# A nanobody against a DUF5659 domain-containing protein

The starting design was a 115-residue nanobody modeled against a DUF5659 domain-containing protein from Pseudomonadota. All structures and effects on binding described here were computed, and none was tested by experiment. Residues are numbered sequentially along each chain, without an antibody numbering scheme.

Target sequence: MKQNICTSDIVLAATLKVQGFQLDRIEKQGNRGIFHFPDVPRSTIQDFDLGKCLVEPAEFNNAIKALTTATRRII

Starting nanobody: QVQLQESGGGLVQAGGSLRLSCAASGSISHIELLTWYRQAPGKQREWVATMLDGMRPMYASSVEGRFTLSRDNAKNTVYLQMNSLKPEDTAVYYCNLDYNGDDYWGQGTQVTVSS

Structure prediction before any mutation:
Amino acid sequence: MKQNICTSDIVLAATLKVQGFQLDRIEKQGNRGIFHFPDVPRSTIQDFDLGKCLVEPAEFNNAIKALTTATRRII
Amino acid sequence: QVQLQESGGGLVQAGGSLRLSCAASGSISHIELLTWYRQAPGKQREWVATMLDGMRPMYASSVEGRFTLSRDNAKNTVYLQMNSLKPEDTAVYYCNLDYNGDDYWGQGTQVTVSS
Repeated sequence: MKQNICTSDIVLAATLKVQGFQLDRIEKQGNRGIFHFPDVPRSTIQDFDLGKCLVEPAEFNNAIKALTTATRRII
Repeated sequence: QVQLQESGGGLVQAGGSLRLSCAASGSISHIELLTWYRQAPGKQREWVATMLDGMRPMYASSVEGRFTLSRDNAKNTVYLQMNSLKPEDTAVYYCNLDYNGDDYWGQGTQVTVSS
């Protein structure tokens, strides 16, 4: 089963991004971003919550920085 | 090391079109986050458009519907197609690349829109 995910957790957002899930939009709440990912399998969220997601470290670090920077730059 | 080369600026009459290019070269595998800014004389630098890999491009309200971002991944190049240009669009346009947390700027390209 898939669901739309809306999260301010940059670690989850970066994980979803490096796994190839499409970021639909960034909703700005003050200086924080709320990241919207459509069509995320429930199993992906369960794996993240259980600490079972694996990511390539350099790609993950780049995703963290890109999401943070994009949030700061968009209006 | 990453270098950015902007091109495509020039003089155009109101209602015309220009396509700006921002080409990235050097130690770069892909364009993750690229932003266009512009600065007119005597004004603060203004956000124009942002491309984040895996997301629809975002535009400032002043240019939405007239400007379009696109990319050519094989050339590590982002394009800004500017249609229906107005004298108010006259500015130096800068591209900015955020890559692995490092911030890279082009030298700017002048766009002049005559009435």

The nanobody lay across a target helix and a neighboring strand. Along the helix, binder Leu33 and Asp98 rested on the patch formed by target Ala66, Thr69 and Ala70, and binder Trp47 and Met58 covered target Ile74. Binder Thr35, Asn96 and Asp103 made polar contacts with target Arg73. CDR2 followed target Leu23 through Ile26, while binder Glu32, Leu52 and Asp53 met target Lys17 on another helix.

## Glu32Pro

With Glu32Pro in CDR1, predicted binding stayed about the same. The glutamate had formed a salt bridge with target Lys17 and touched Ala66. Proline made no lasting contact, although binder Trp47 gained packing on target Arg73. The salt bridge therefore appeared dispensable, and the starting design remained the running best.

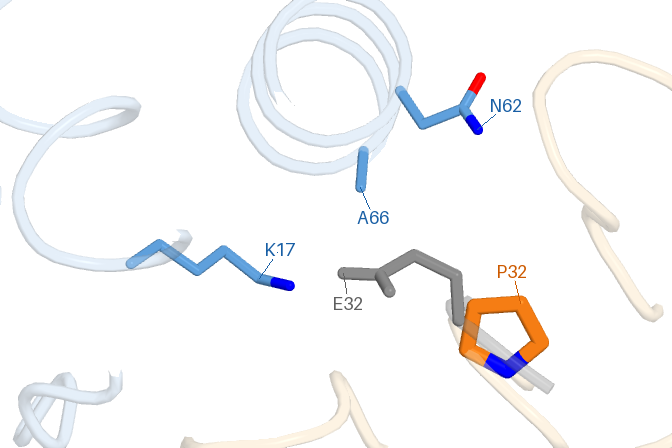
Glu32Pro is shown near target Lys17, Asn62 and Ala66, with the old side chain gray, the new one orange and target residues blue. These views use one predicted model apiece and draw its polar contacts as dashes; a bond that most other predictions lack is treated as absent in the text.

## Asn100Gln

For Asn100Gln, the prediction was essentially unchanged from the running best. This CDR3 asparagine had only grazed target Asn62 and Lys65, and glutamine found no steady partner. There was probably little to lose at the rim of the site. The edit was not kept.

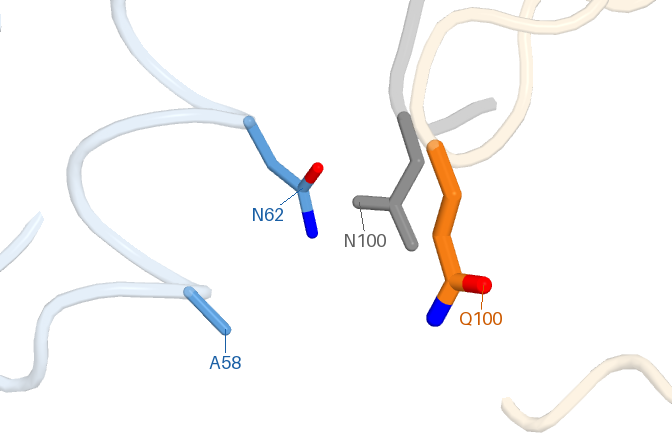
Asn100Gln is shown with target Ala58 and Asn62.

## Met55Phe/Arg56Pro

The Met55Phe/Arg56Pro mutant was predicted to bind more loosely. Binder Met55 had lain against target Leu23, Arg25 and Ile26, and binder Arg56 had paired with target Asp24. The mutant could not be placed reliably and was dropped. A rigid ring may have fitted less well than methionine, or proline may have hurt by removing the charge and constraining CDR2.

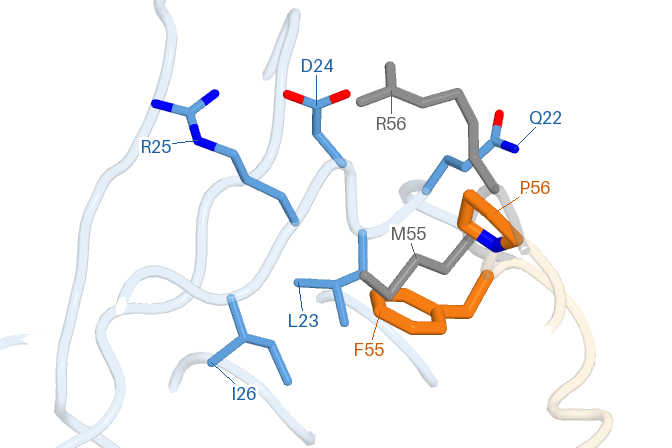
Met55Phe/Arg56Pro is shown beside target Gln22 through Ile26.

## Met58Gln

Introducing Met58Gln improved predicted binding. Methionine had packed only against target Ile74. Glutamine kept that contact, reached target Arg25 and Ile26, and hydrogen-bonded to the Ile26 backbone, while binder Met55 lost its hold on Arg25. An amide on a side chain of similar length apparently suited a spot where nonpolar surface adjoined an accessible backbone. This mutant became the running best.

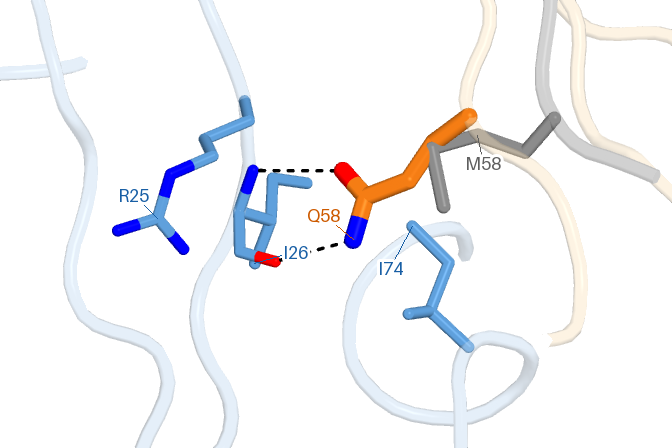
Met58Gln is shown with target Arg25, Ile26 and Ile74.

## Arg56Asp/Gln58Leu

For Arg56Asp/Gln58Leu, the computed result was far weaker binding. In the running best, binder Arg56 had a salt bridge to target Asp24 and a backbone hydrogen bond to Leu23. Aspartate would set like charges together, and leucine could not reproduce the bond from binder Gln58 to target Ile26. Either could have contributed, but no dependable pose emerged. Both edits were discarded.

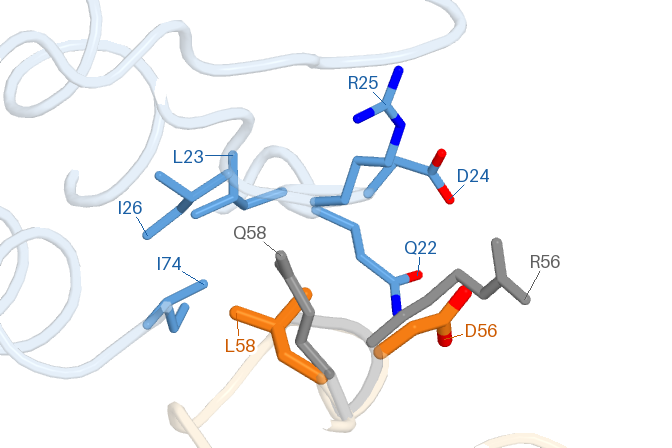
Arg56Asp/Gln58Leu is overlaid on the earlier design's pose, beside target Gln22 through Ile26 and Ile74.

## Gln58Asp

The Gln58Asp mutant was expected to bind much more loosely than the running best. Glutamine had spanned target Arg25, Ile26 and Ile74, whereas the aspartate mutant had no well-defined placement. Despite the nearby arginine, a short, charged side chain probably could neither reach the same backbone nor sit comfortably between isoleucines. Gln58 stayed.

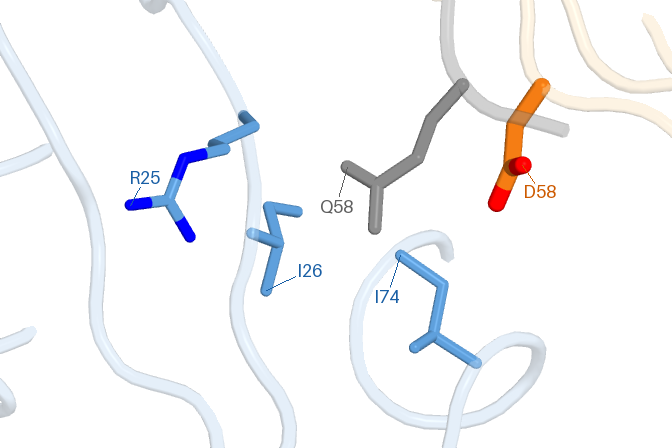
Gln58Asp is shown with target Arg25, Ile26 and Ile74.

## Asn96Gln

When Asn96Gln was introduced in CDR3, predicted binding improved greatly. Both amides hydrogen-bonded to target Arg73, but glutamine also packed against it. Binder Asp98 gained a salt bridge to that arginine and binder Thr50 met target Ile74, while binder Thr35 lost its packing on Arg73. The extra methylene seemed to let the surrounding residues fit the arginine better. The new running best carried Gln58 and Gln96.

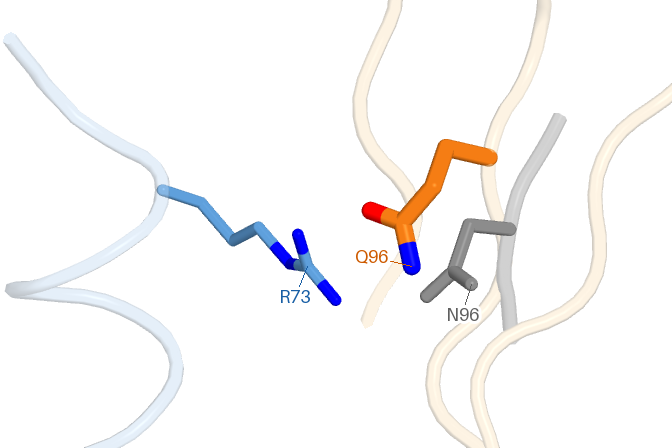
Asn96Gln is shown with target Arg73.

## Leu33Trp/Leu52Lys

The prediction for Leu33Trp/Leu52Lys was much weakened binding. Binder Leu33 had covered target Thr69 and Ala70, and binder Leu52 had leaned on target Lys17. Tryptophan may have crowded the helix, and lysine may have been repelled by Lys17. With no trustworthy pose, neither explanation could be checked, and the pair was dropped.

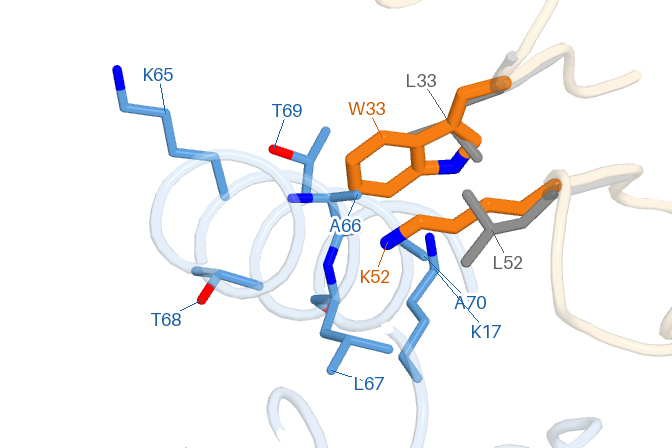
Leu33Trp/Leu52Lys is overlaid on the earlier design's pose, with target Lys17 and Lys65 through Ala70.

## Leu33Phe/Gly54Glu

The Leu33Phe/Gly54Glu mutant was predicted to bind far more loosely. It enlarged the side chain facing target Thr69 and Ala70 and replaced the glycine whose backbone bonded to that of target Leu23. Such a close approach may depend on glycine's small size and flexibility. However, the complex was not modeled with confidence, and the edits could not be judged separately. Neither was retained.

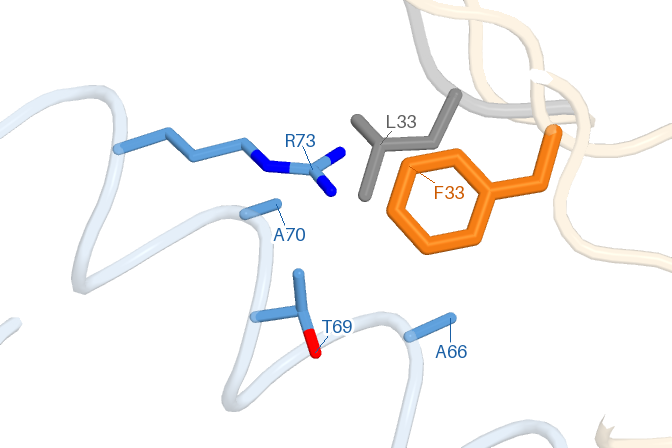
The Leu33Phe edit is shown with target Ala66, Thr69, Ala70 and Arg73.

## Glu32Asp

With Glu32Asp, modeled binding weakened. The shorter acid lost the salt bridge to target Lys17 and merely brushed Ala66. Proline had earlier given up the same bridge at no evident cost, so the contacts alone did not explain the decline. The running best kept Glu32.

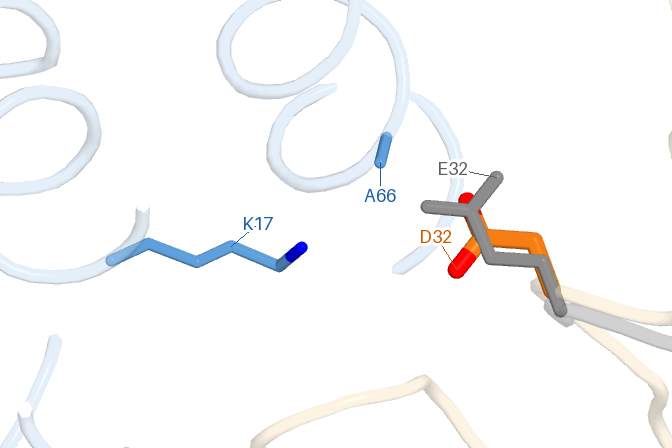
Glu32Asp is shown with target Lys17 and Ala66.

## Leu52Trp

For Leu52Trp, computed binding fell far below the running best. Leucine had packed on target Lys17, and tryptophan extended to Leu23, Ala66, Leu67 and Ala70 as well. However, binder Glu32 lost its bridge to Lys17, and binder Arg56 lost its packing on target Asp24. The large ring probably disturbed the surrounding fit despite touching more of the target. It was rejected.

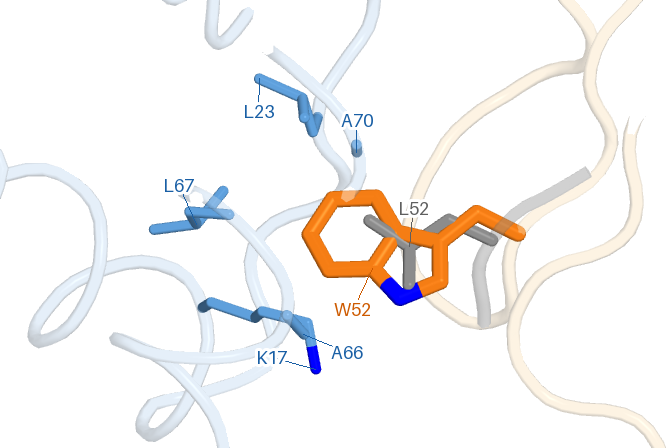
Leu52Trp is shown among target Lys17, Leu23, Ala66, Leu67 and Ala70.

## Leu52Pro

The Leu52Pro mutant was expected to bind much more loosely. Proline made no stable contact, and binder Met55 took up packing on target Lys17 and Ala66. The backbone bond from binder Gly54 to target Leu23 disappeared, as did the Glu32 salt bridge and the contact of binder Thr50 with target Ile74. Together with the tryptophan result, this suggested that leucine's shape helped seat CDR2. Leu52 stayed.

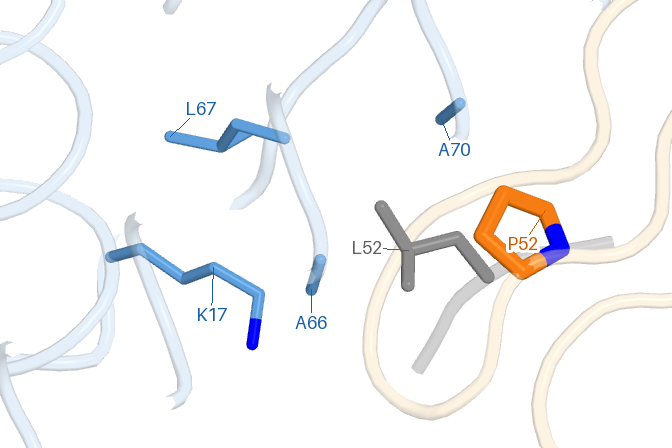
Leu52Pro is shown with target Lys17, Ala66, Leu67 and Ala70.

## Asp98Ser

Introducing Asp98Ser sharply weakened predicted binding. Aspartate had packed on target Thr69 and formed a salt bridge with Arg73. Serine offered only a hydrogen bond to the arginine, and binder Thr50 slipped off target Ile74. A neutral hydroxyl was apparently a poor substitute for a carboxylate here, and Asp98 was kept.

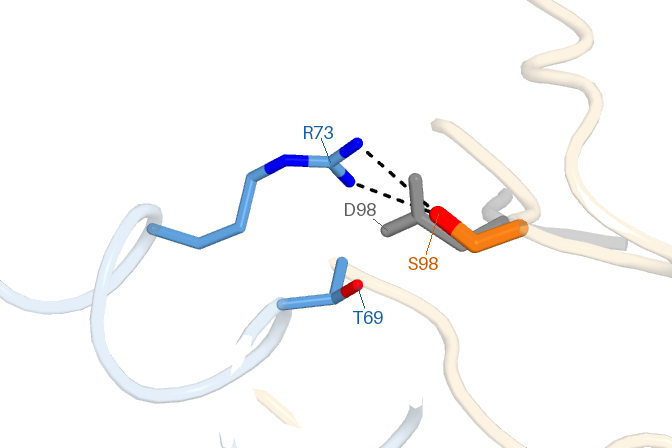
Asp98Ser is shown with target Thr69 and Arg73.

## Glu32Asp/Asp53Ser

For Glu32Asp/Asp53Ser, the prediction was weaker binding. Binder Asp32 again failed to bridge to target Lys17, while position 53 scarcely touched that lysine as either aspartate or serine. Binder Gln58 gained a hydrogen bond to the backbone of target Asp24. The outcome resembled that of Glu32Asp alone, suggesting that serine made little difference. The pair was set aside.

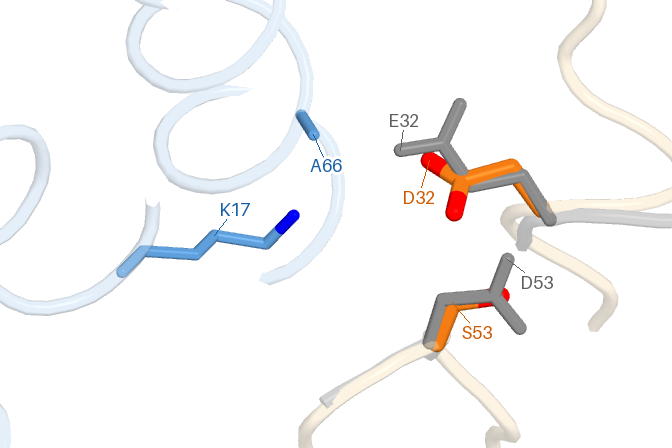
Glu32Asp/Asp53Ser is shown with target Lys17 and Ala66.

## Leu33Phe/Thr50Ile

The Leu33Phe/Thr50Ile mutant was predicted to bind more tightly. Phenylalanine extended leucine's coverage of target Thr69 and Ala70 to Ala66, and isoleucine added target Arg73 to threonine's contact with Ile74. Binder Thr35 and Tyr37 gained hydrogen bonds to Arg73, and binder Trp47 bonded to its backbone. The Glu32 salt bridge was lost, along with packing by binder Gln96 and Asp98.

Fuller nonpolar coverage of the helix plausibly outweighed those losses, although neither edit could be credited alone. Phe33 was evidently tolerable here, which cast suspicion on Gly54Glu in the earlier pair. This mutant became the running best.

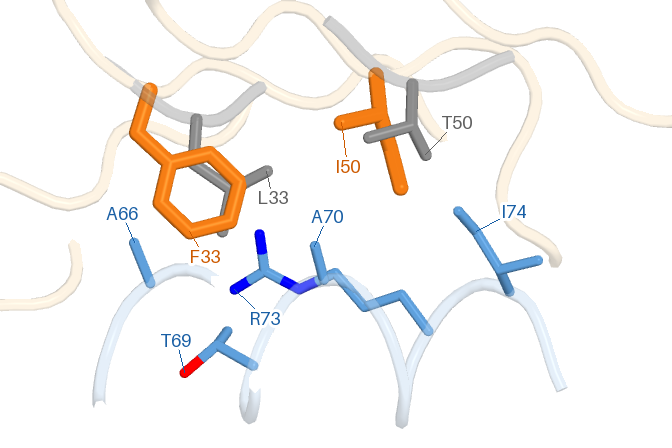
Leu33Phe/Thr50Ile is shown with target Ala66, Thr69, Ala70, Arg73 and Ile74.

## Ile50Val/Leu52Glu

With Ile50Val/Leu52Glu, expected binding dropped steeply. Binder Ile50 had rested on target Arg73 and Ile74, and binder Leu52 on target Lys17 and Ala66. No reliable pose was found. Valine may have left a gap, and glutamate, despite the nearby lysine, may have buried a charge where leucine had fitted. Neither edit was carried forward.

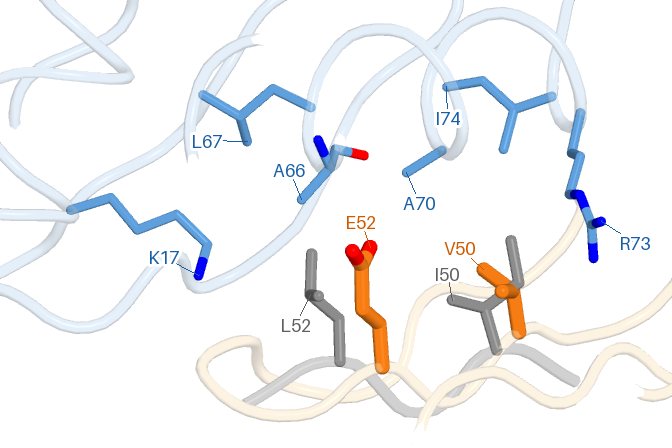
Ile50Val/Leu52Glu is shown with target Lys17, Ala66, Leu67, Ala70, Arg73 and Ile74.

## Phe33Leu/Gln58Met

For Phe33Leu/Gln58Met, the computed outcome was far weaker binding. Leucine kept target Ala66 and Thr69 but lost Ala70. Methionine packed on target Ile26 and Ile74 but lacked glutamine's backbone hydrogen bond and Arg25 contact. Binder Arg56 also stopped packing on target Asp24, while binder Glu32 regained target Lys17 and Ala66. The result agreed with the earlier preference for Gln58, though the share of each reversion was unknown. Both were rejected.

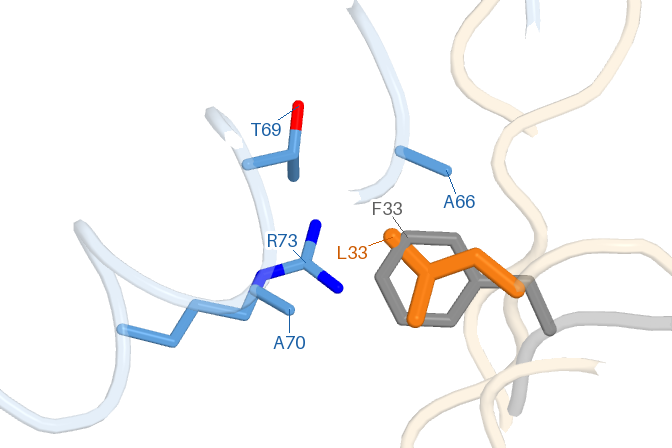
The Phe33Leu edit is shown with target Ala66, Thr69, Ala70 and Arg73.

## The final design and the target's preferences

The best design overall carried Leu33Phe/Thr50Ile/Met58Gln/Asn96Gln. It had a confidently modeled interface and was predicted to bind far better than the start.

Final nanobody: QVQLQESGGGLVQAGGSLRLSCAASGSISHIEFLTWYRQAPGKQREWVAIMLDGMRPQYASSVEGRFTLSRDNAKNTVYLQMNSLKPEDTAVYYCQLDYNGDDYWGQGTQVTVSS

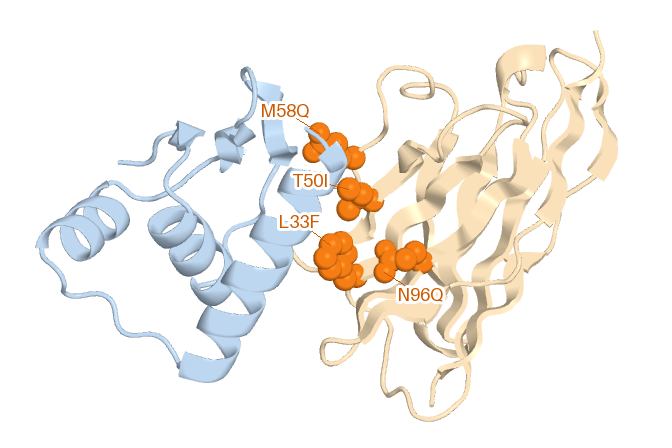
The final complex is shown with the target pale blue, the binder pale orange and the side chains that differ from the start as orange spheres.

The predictions favored surrounding target Arg73 with polar partners, chiefly glutamine at binder position 96 and an acid at 98, supported by Thr35 and Tyr37. The rest of that helix suited nonpolar cover, with binder Phe33 and Ile50, favored as a pair, joining Trp47 over the surface from target Ala66 to Ile74.

Along the target strand, the models favored glutamine at binder position 58, long enough to touch target Ile74 and hydrogen-bond to the Ile26 backbone. They also favored keeping Leu52 against target Lys17 and Ala66. Binder Gly54, Met55 and Arg56 supplied backbone bonds, packing and a charge to match target Asp24, although these were only altered in paired edits.

The predictions argued against tryptophan or proline at binder position 52, aspartate at 32 or 58, and serine at 98. Pairs that placed a charge at 52 or 54 also fared poorly. Position 100 and the salt bridge from Glu32 appeared to matter little, and extra contacts were not favored when the neighboring fit suffered.